Designing a minibinder for a coral F5/8 type C domain

The target was an F5/8 type C domain-containing protein from Scleractinia, possibly just one domain of it.

Target sequence: MLLVSEFPALGVEKQLITDTQMTASSKADLPKLNASSGRLNFNSAWCSANSNELPLFLQIDLHEIHIITAVATQPRHSNIGNVQSVTKYNLNYSEDGANWRIYQHNGKDKKFLGNLVEDIATKTHLPIPVKARLIRFLPLGMMSSTCMRVEVYGEKSSTESTGKWSSKK

Starting binder, 72 residues: YVERVKNYIKNQEFLMVEYNGPDEQELRKDIIKQMRQLLEKMKKSPEVSDELIKEHEEIIEKYQEQWEEENA

The two are predicted to dock like this:
């Protein structure tokens, strides 16, 4: 059996999670900065149109309930050393798209550290995994611009088949 | 490379100053962890001087001691 911390990526980077499953509260008006560009190790990023917008988020709809064990974030890709990144964020999650919870640890909304160094991905384990169909990254701080690339880790909930990820589309 | 490392050190320190609330102590601990990860990369790079390495070690020490005092 896998430890919780060893659960695989759900496929944002590998595009197993499709473009239509990725949405955002807003995007900058450039072709490469929309929600579906917010994939770990991709050439660009999701960047918000307005960092002061409320609500402000990048959302992944997994279509099915999963156990979420970790997340990863990364700055916008840049070859110049200018860091455009979310520096801290909350996670919001829902099983149904209507009832949302902010991820909490020790009775407080958890602030996740984002990215301070160009192109370096930071993976953060959730101290206690959660069930979710939908995950939102809610930026709380930025360096230069509110941009991020992301990944989510876990496995399908309530599937007892050991073939898990082999339910290929 | 060295100029980018200096920028990363500045970014880390900036956030240690910015993220100083009582509900941000876990976040500050995570920043110190990233400072140590950068230090290990610096030690492996021939372009990074011993002086810069020592400077970053002192920065890490300063914030680690501060964190321990605030969370004792």
């Amino acid at each position: 059996m896998l430890l919780v911390s060893e659960f695989p990526a759900l496929g944002v980077e590998k595009q197993l999670i499709t473009d239509t499953q990725m949405t955002a509260s807003s995007k900058a008006d450039l072709p490469k900065l929309n929600a579906s560009s917010g994939r770990l190790n991709f050439n660009s990023a999701w960047c918000s149109a307005n960092s002061n917008e409320l609500p402000l988020f990048l959302q992944i709809d997994l279509h099915e309930i999963h156990i979420i064990t970790a997340v990863a974030t990364q700055p916008r890709h840049s070859n110049i050393g200018n860091v455009q990144s979310v520096t801290k964020y909350n996670l919001n999650y829902s099983e149904d798209g209507a009832n949302w919870r902010i991820y909490q640890h020790n009775g407080k909304d958890k602030k996740f550290l984002g990215n301070l160094v160009e192109d370096i991905a930071t993976k953060t384990h959730l101290p206690i995994p959660v069930k979710a169909r939908l995950i939102r990254f809610l930026p709380l701080g930025m360096m230069s611009s509110t941009c991020m690339r992301v990944e989510v880790y876990g496995e399908k909930s309530s599937t007892e088949s050991t073939g898990k990820w082999s339910s290929k589309k | 490379y060295v100029e980018r490392v200096k920028n990363y050190i500045k970014n880390q320190e900036f956030l240690m100053v910015e993220y100083n609330g009582p509900d941000e102590q876990e976040l500050r601990k995570d920043i110190i962890k990233q400072m140590r990860q950068l230090l290990e990369k610096m030690k492996k790079s021939p372009e990074v001087s011993d002086e810069l390495i020592k400077e970053h070690e002192e920065i890490i020490e300063k914030y680690q001691e501060q964190w321990e005092e605030e969370n004792a």

All structures and binding outcomes here were computed, not measured.

The first candidate put glutamate in place of the binder's Arg4 and asparagine in place of Gln34, and predicted affinity fell. Arg4 had formed a salt bridge with the target's Glu118, while Gln34 had rested against Leu113 and hydrogen-bonded to Thr122. The candidate could not be placed reliably on the target. Either the reversed charge or the shortened amide could have been responsible.

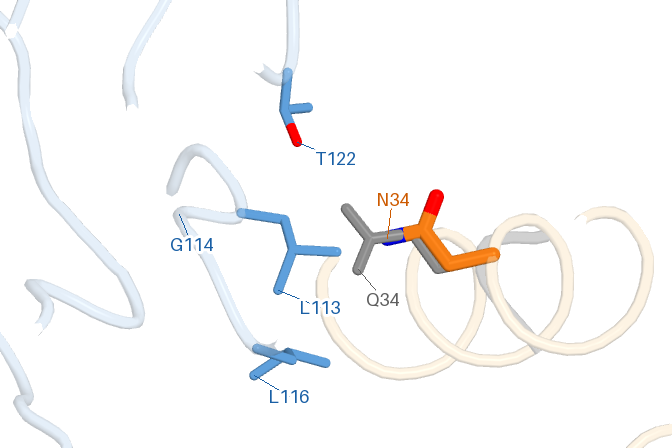
Asparagine in place of Gln34, overlaid on the earlier pose near Leu113, Gly114, Leu116 and Thr122, with the old side chain gray, the new one orange and target residues blue. The close-ups each come from a single predicted structure, whose polar contacts are dashed; only those that persist from model to model count as bonds in the text.

With threonine in place of Glu24, in the binder's loop, the modelled interface deteriorated. The glutamate had paired with the target's Lys88 and Lys111. Threonine is short and uncharged, which probably explains why no dependable binding position emerged.

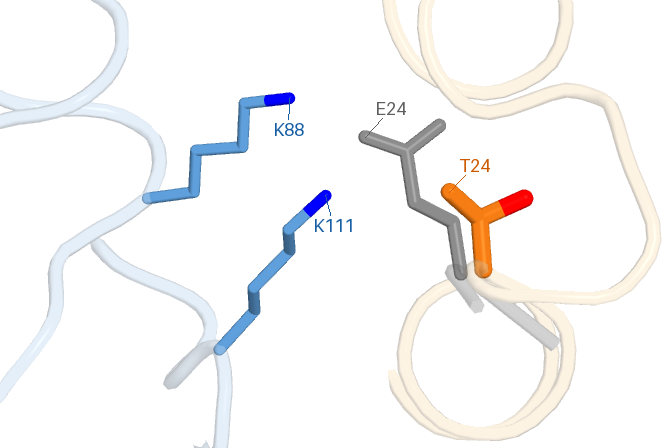
Threonine in place of Glu24, overlaid on the earlier pose beside the target's Lys88 and Lys111.

Methionine in place of Glu18, in the first helix, came with valine in place of Lys33, in the second. Predicted affinity rose, and this became the running best. Neither position touched the target consistently before or after. Elsewhere, the binder's Tyr8 gained contact with the target's Leu116, and Gln34 lost its bond to Thr122. These contacts did not clearly explain the gain.

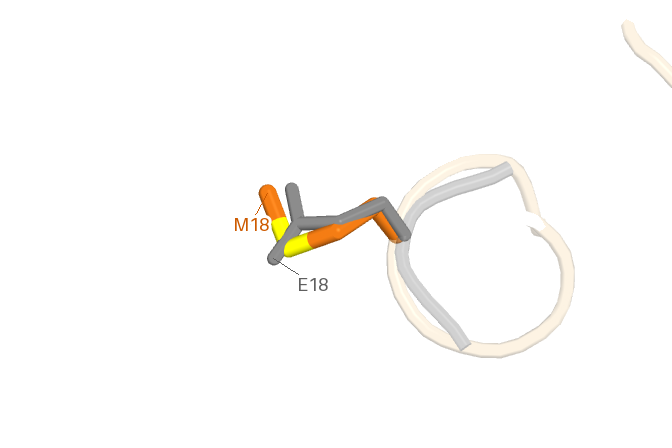
Methionine in place of Glu18, with no target residue close enough to draw.

Aspartate in place of the binder's Glu24 lowered predicted affinity. The charge was the same, yet the salt bridges to the target's Lys88 and Lys111 gave way to an uncertain pose. Aspartate is one carbon shorter, so this result and the threonine one suggested that the position needed reach as well as charge.

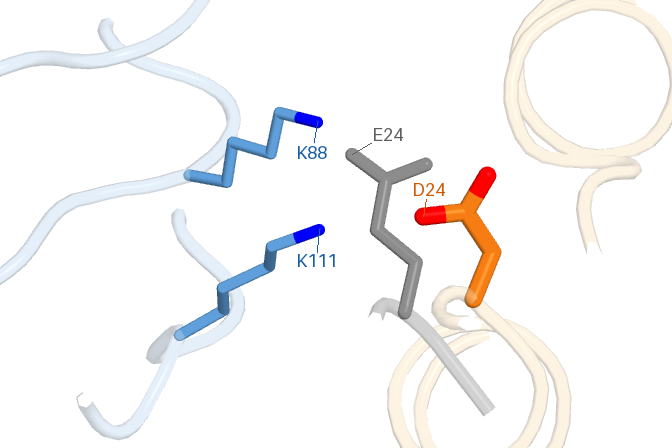
Aspartate in place of Glu24, with the target's Lys88 and Lys111.

Next came aspartate in place of Gly21, in the loop, and asparagine in place of Leu27, in the second helix. The modelled interface improved greatly, and both were carried forward. Leu27 had lain against the target's Lys88, Lys111 and Leu113. Asparagine kept the Leu113 contact and hydrogen-bonded to the backbone of Lys111, something a leucine side chain cannot do. Asp21 only grazed Lys88, where glycine had made no lasting contact.

The binder also shifted. Its Arg4 now bonded to the target's Asn79 backbone and leaned on Ile80, and its Asn7 met Gly81. Meanwhile Tyr8 left the target's Leu116 and Val117, and Leu15 left Thr87. The new bond from Asn27 may have favored this arrangement, but neither substitution was tested alone.

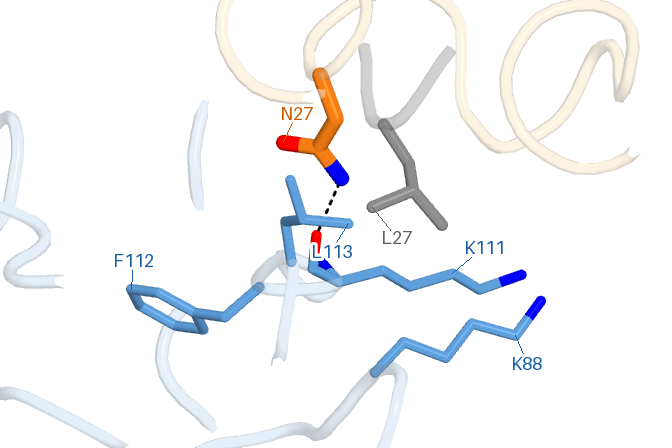
Asparagine in place of Leu27, with the target's Lys88, Lys111, Phe112 and Leu113.

Predicted affinity fell sharply with valine in place of Lys41, in the binder's second helix. The lysine had lain along the target's Val117 and Ile120 and hydrogen-bonded to the backbone of Glu118. Valine has neither that length nor a donor group, a likely reason the candidate found no convincing pose.

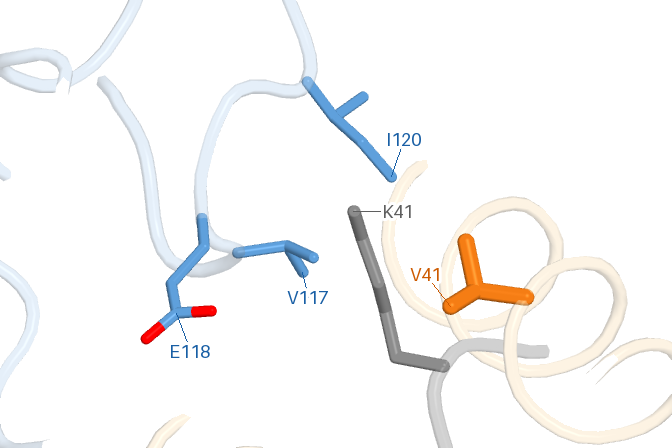
Valine in place of Lys41, with the target's Val117, Glu118 and Ile120.

Another candidate combined alanine in place of Leu15 with glutamate in place of Lys41. The modelled interface deteriorated badly, leaving the binder's position unresolved. Alanine removed most of a side chain that had touched the target's Leu116, and glutamate could not donate lysine's bond to the Glu118 backbone. Losing Lys41 had already proved costly, so the alanine's share was unknown.

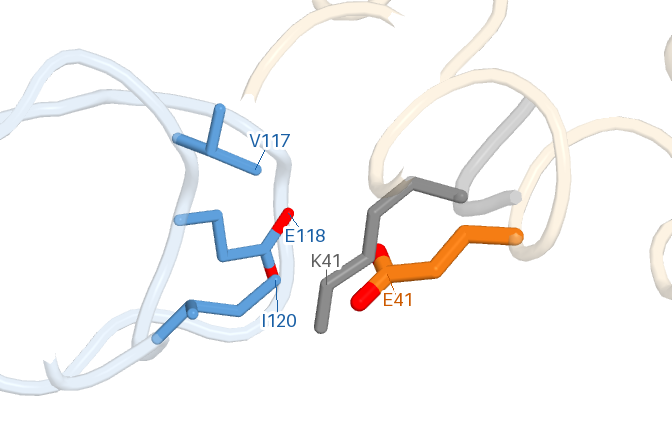
Glutamate in place of Lys41, overlaid on the earlier pose near the target's Val117, Glu118 and Ile120.

Aspartate in place of Phe14, in the binder's first helix, brought a steep fall in predicted affinity. The ring had sat against the target's Thr87, Leu116 and Met143, and without it no reliable pose was found. A small charged group was presumably a poor match for this largely nonpolar patch.

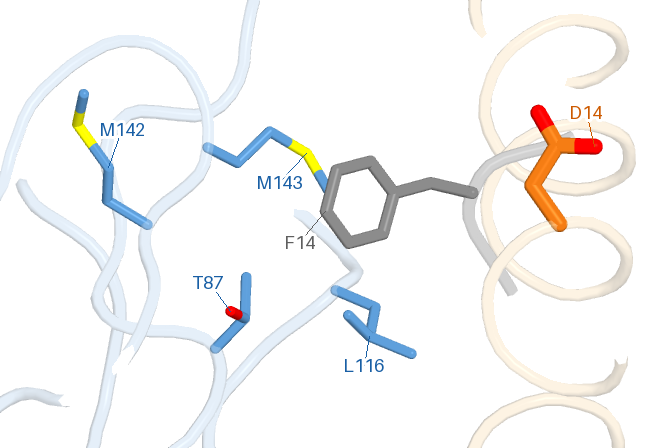
Aspartate in place of Phe14, with the target's Thr87, Leu116, Met142 and Met143.

Threonine in place of Val2, near the binder's N-terminus, improved the modelled interface and was kept in the running best. Neither side chain made a lasting contact with the target, so the contacts offered no explanation.

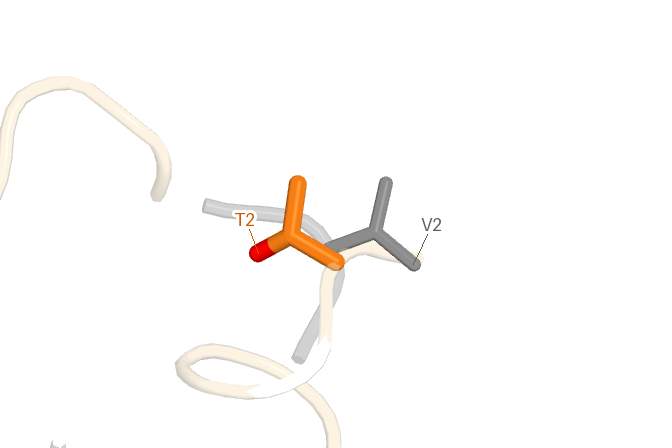
Threonine in place of Val2, with no target residue near enough to show.

Histidine in place of the binder's Phe14 left predicted affinity about level, and phenylalanine stayed. Histidine lost the contact with the target's Thr87 but still covered Leu116 and Met143. Set beside the aspartate result, this suggested that a flat ring suited the patch even when somewhat polar.

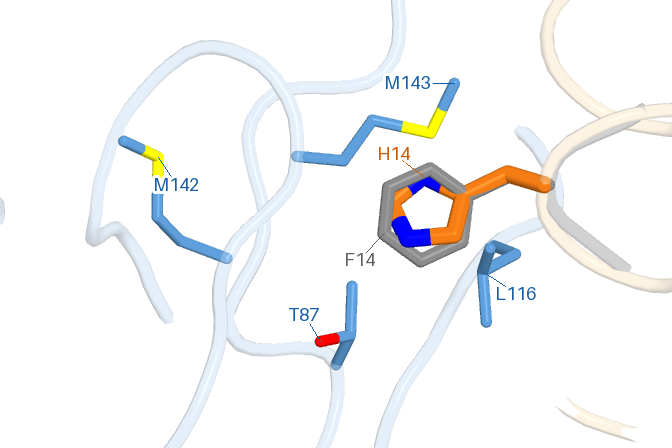
Histidine in place of Phe14, with the target's Thr87, Leu116, Met142 and Met143.

With tyrosine in place of Asn11, in the first helix, and arginine in place of Leu38, in the second, the modelled interface deteriorated markedly. Asn11 had only brushed the target, whereas tyrosine pressed on Val83, Leu116 and Met143 and bonded to the Leu116 backbone. Arginine kept leucine's contact with the target's Val117 and added a salt bridge to Glu118. However, the binder's Arg4 and Asn7 lost their hold on the target loop from Asn79 to Gly81. The bulkier side chains may have won local contacts at the expense of the overall fit.

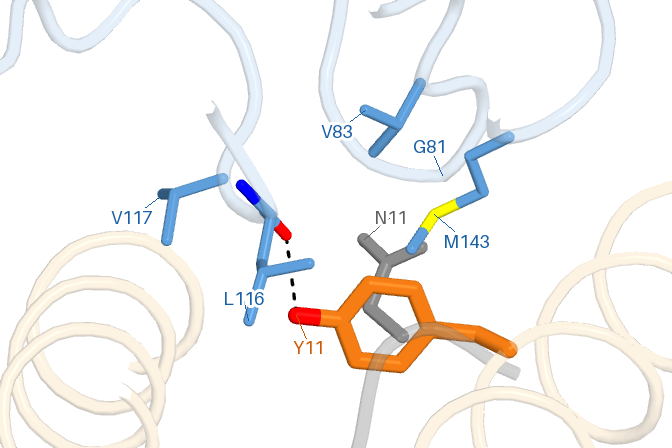
Tyrosine in place of Asn11, with the target's Gly81, Val83, Leu116, Val117 and Met143.

Asparagine in place of Asp21, together with glycine in place of Gln34, sent predicted affinity far down. The binder's Asp21 had made only glancing contact with the target's Lys88, while Gln34 had been hydrogen-bonding to the backbone at Gly114 and Leu116. No trustworthy pose remained. Glycine removes those bonds and tends to loosen a helix, making it the likelier cause, though the lost charge could also have mattered.

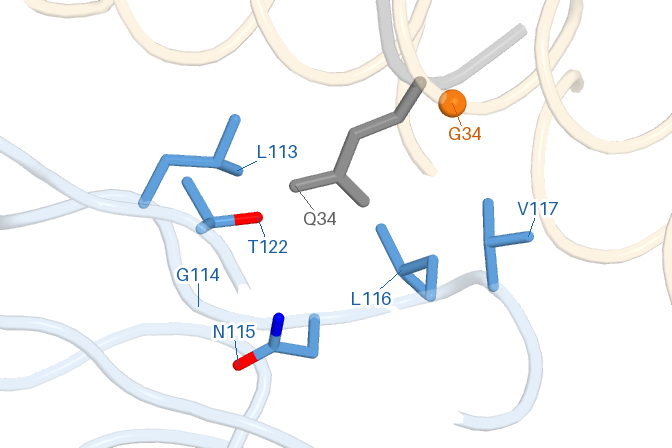
Glycine in place of Gln34, overlaid on the earlier pose beside target residues Leu113 to Val117 and Thr122.

Arginine in place of Lys10, in the first helix, was paired with glutamine in place of Asp30, in the second, and the modelled interface deteriorated severely. Lys10 had rested on the target's Met143, but arginine found no steady partner. Position 30 merely skimmed the target's Leu113 either way. The binder moved, gaining a salt bridge from its Asp23 to Lys108 while its Arg4, Asn7 and Phe14 lost contact with Ile80, Gly81 and Thr87, respectively. That weakened hold along the first helix plausibly explained the fall, whichever substitution caused it.

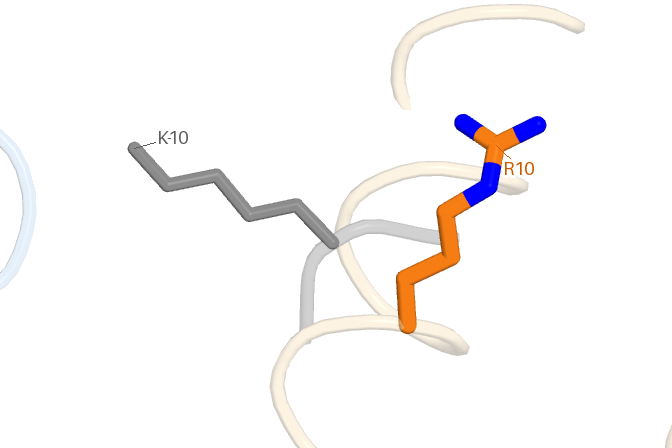
Arginine in place of Lys10, with the old binder laid onto the new pose and no target residue close enough to draw.

Predicted affinity was essentially unchanged by valine in place of Leu15, and the running best kept its leucine. Both side chains touched the target's Leu116. The binder's Asn11, Ile31 and Gln34 gained contacts with that residue, while Lys10 lost the target's Met143 and Glu26 lost its salt bridge to Lys110. The gains and losses seemed to cancel.

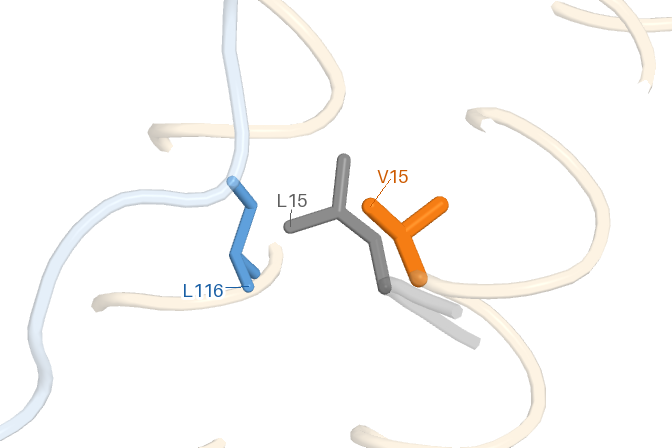
Valine in place of Leu15, beside the target's Leu116.

Lysine in place of Arg4 and tyrosine in place of Leu38 produced a large fall in predicted affinity. Lysine still touched the target's Ile80 but lacked arginine's bond to the Asn79 backbone. Tyrosine, like leucine, lay against Val117, and the binder's Lys41 gained packing against Glu118. The missing bond or the extra bulk could have been responsible, and both had also featured in the candidate with Arg38.

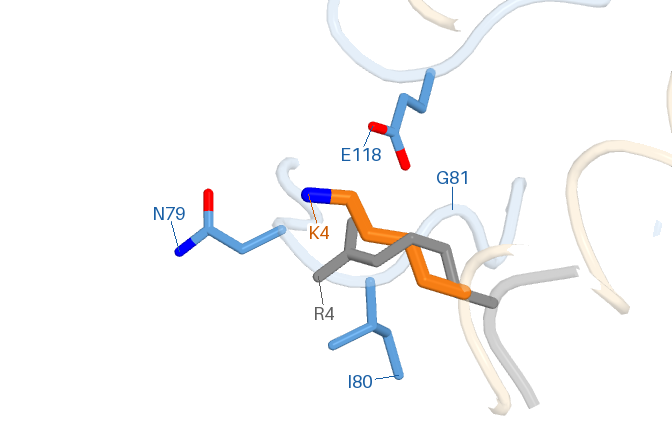
Lysine in place of Arg4, with the target's Asn79, Ile80, Gly81 and Glu118.

The best design overall carried Thr2, Met18, Asp21, Asn27 and Val33. Its modelled interface was confidently placed and greatly improved over the start.

Final binder: YTERVKNYIKNQEFLMVMYNDPDEQENRKDIIVQMRQLLEKMKKSPEVSDELIKEHEEIIEKYQEQWEEENA

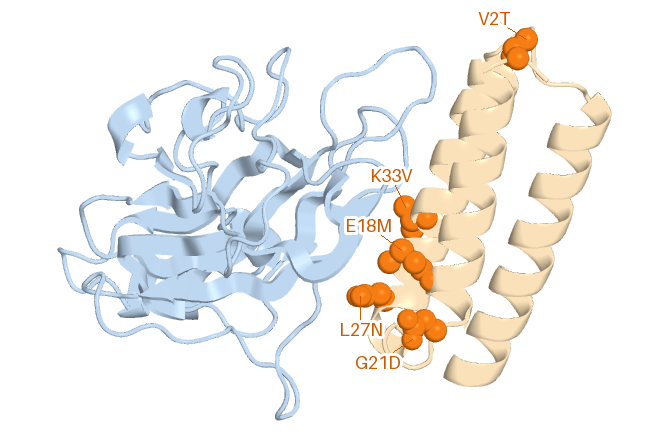
The whole final complex, with the target pale blue, the binder pale orange and the side chains that differ from the start as orange spheres.

For this target, the predictions favored nonpolar packing supported by hydrogen bonds to its backbone. The patch formed by the target's Thr87, Leu116 and Met143 suited a ring at binder position 14, either phenylalanine or histidine, and leucine or valine at 15. Met18 also lay on this patch in the final model, while the binder's Ile31 covered Leu113, and Gln37 and Leu38 covered Val117. Backbone bonds came from polar binder side chains: Arg4 to the target's Asn79, Asn7 to Ile80, Asn27 to Lys111, Gln34 to Gly114 and Leu116, and Lys41 to Glu118. The target's Lys88, Lys110 and Lys111 were met by the binder's acidic Glu24, Glu26 and Asp23, respectively.

The predictions argued most directly against shortening the binder's Glu24, replacing Lys41 with a short nonpolar residue, or putting aspartate at 14. Less certainly, because these substitutions came in pairs, they favored keeping Arg4, Lys10 and Gln34 and avoiding extra bulk at positions 11 and 38.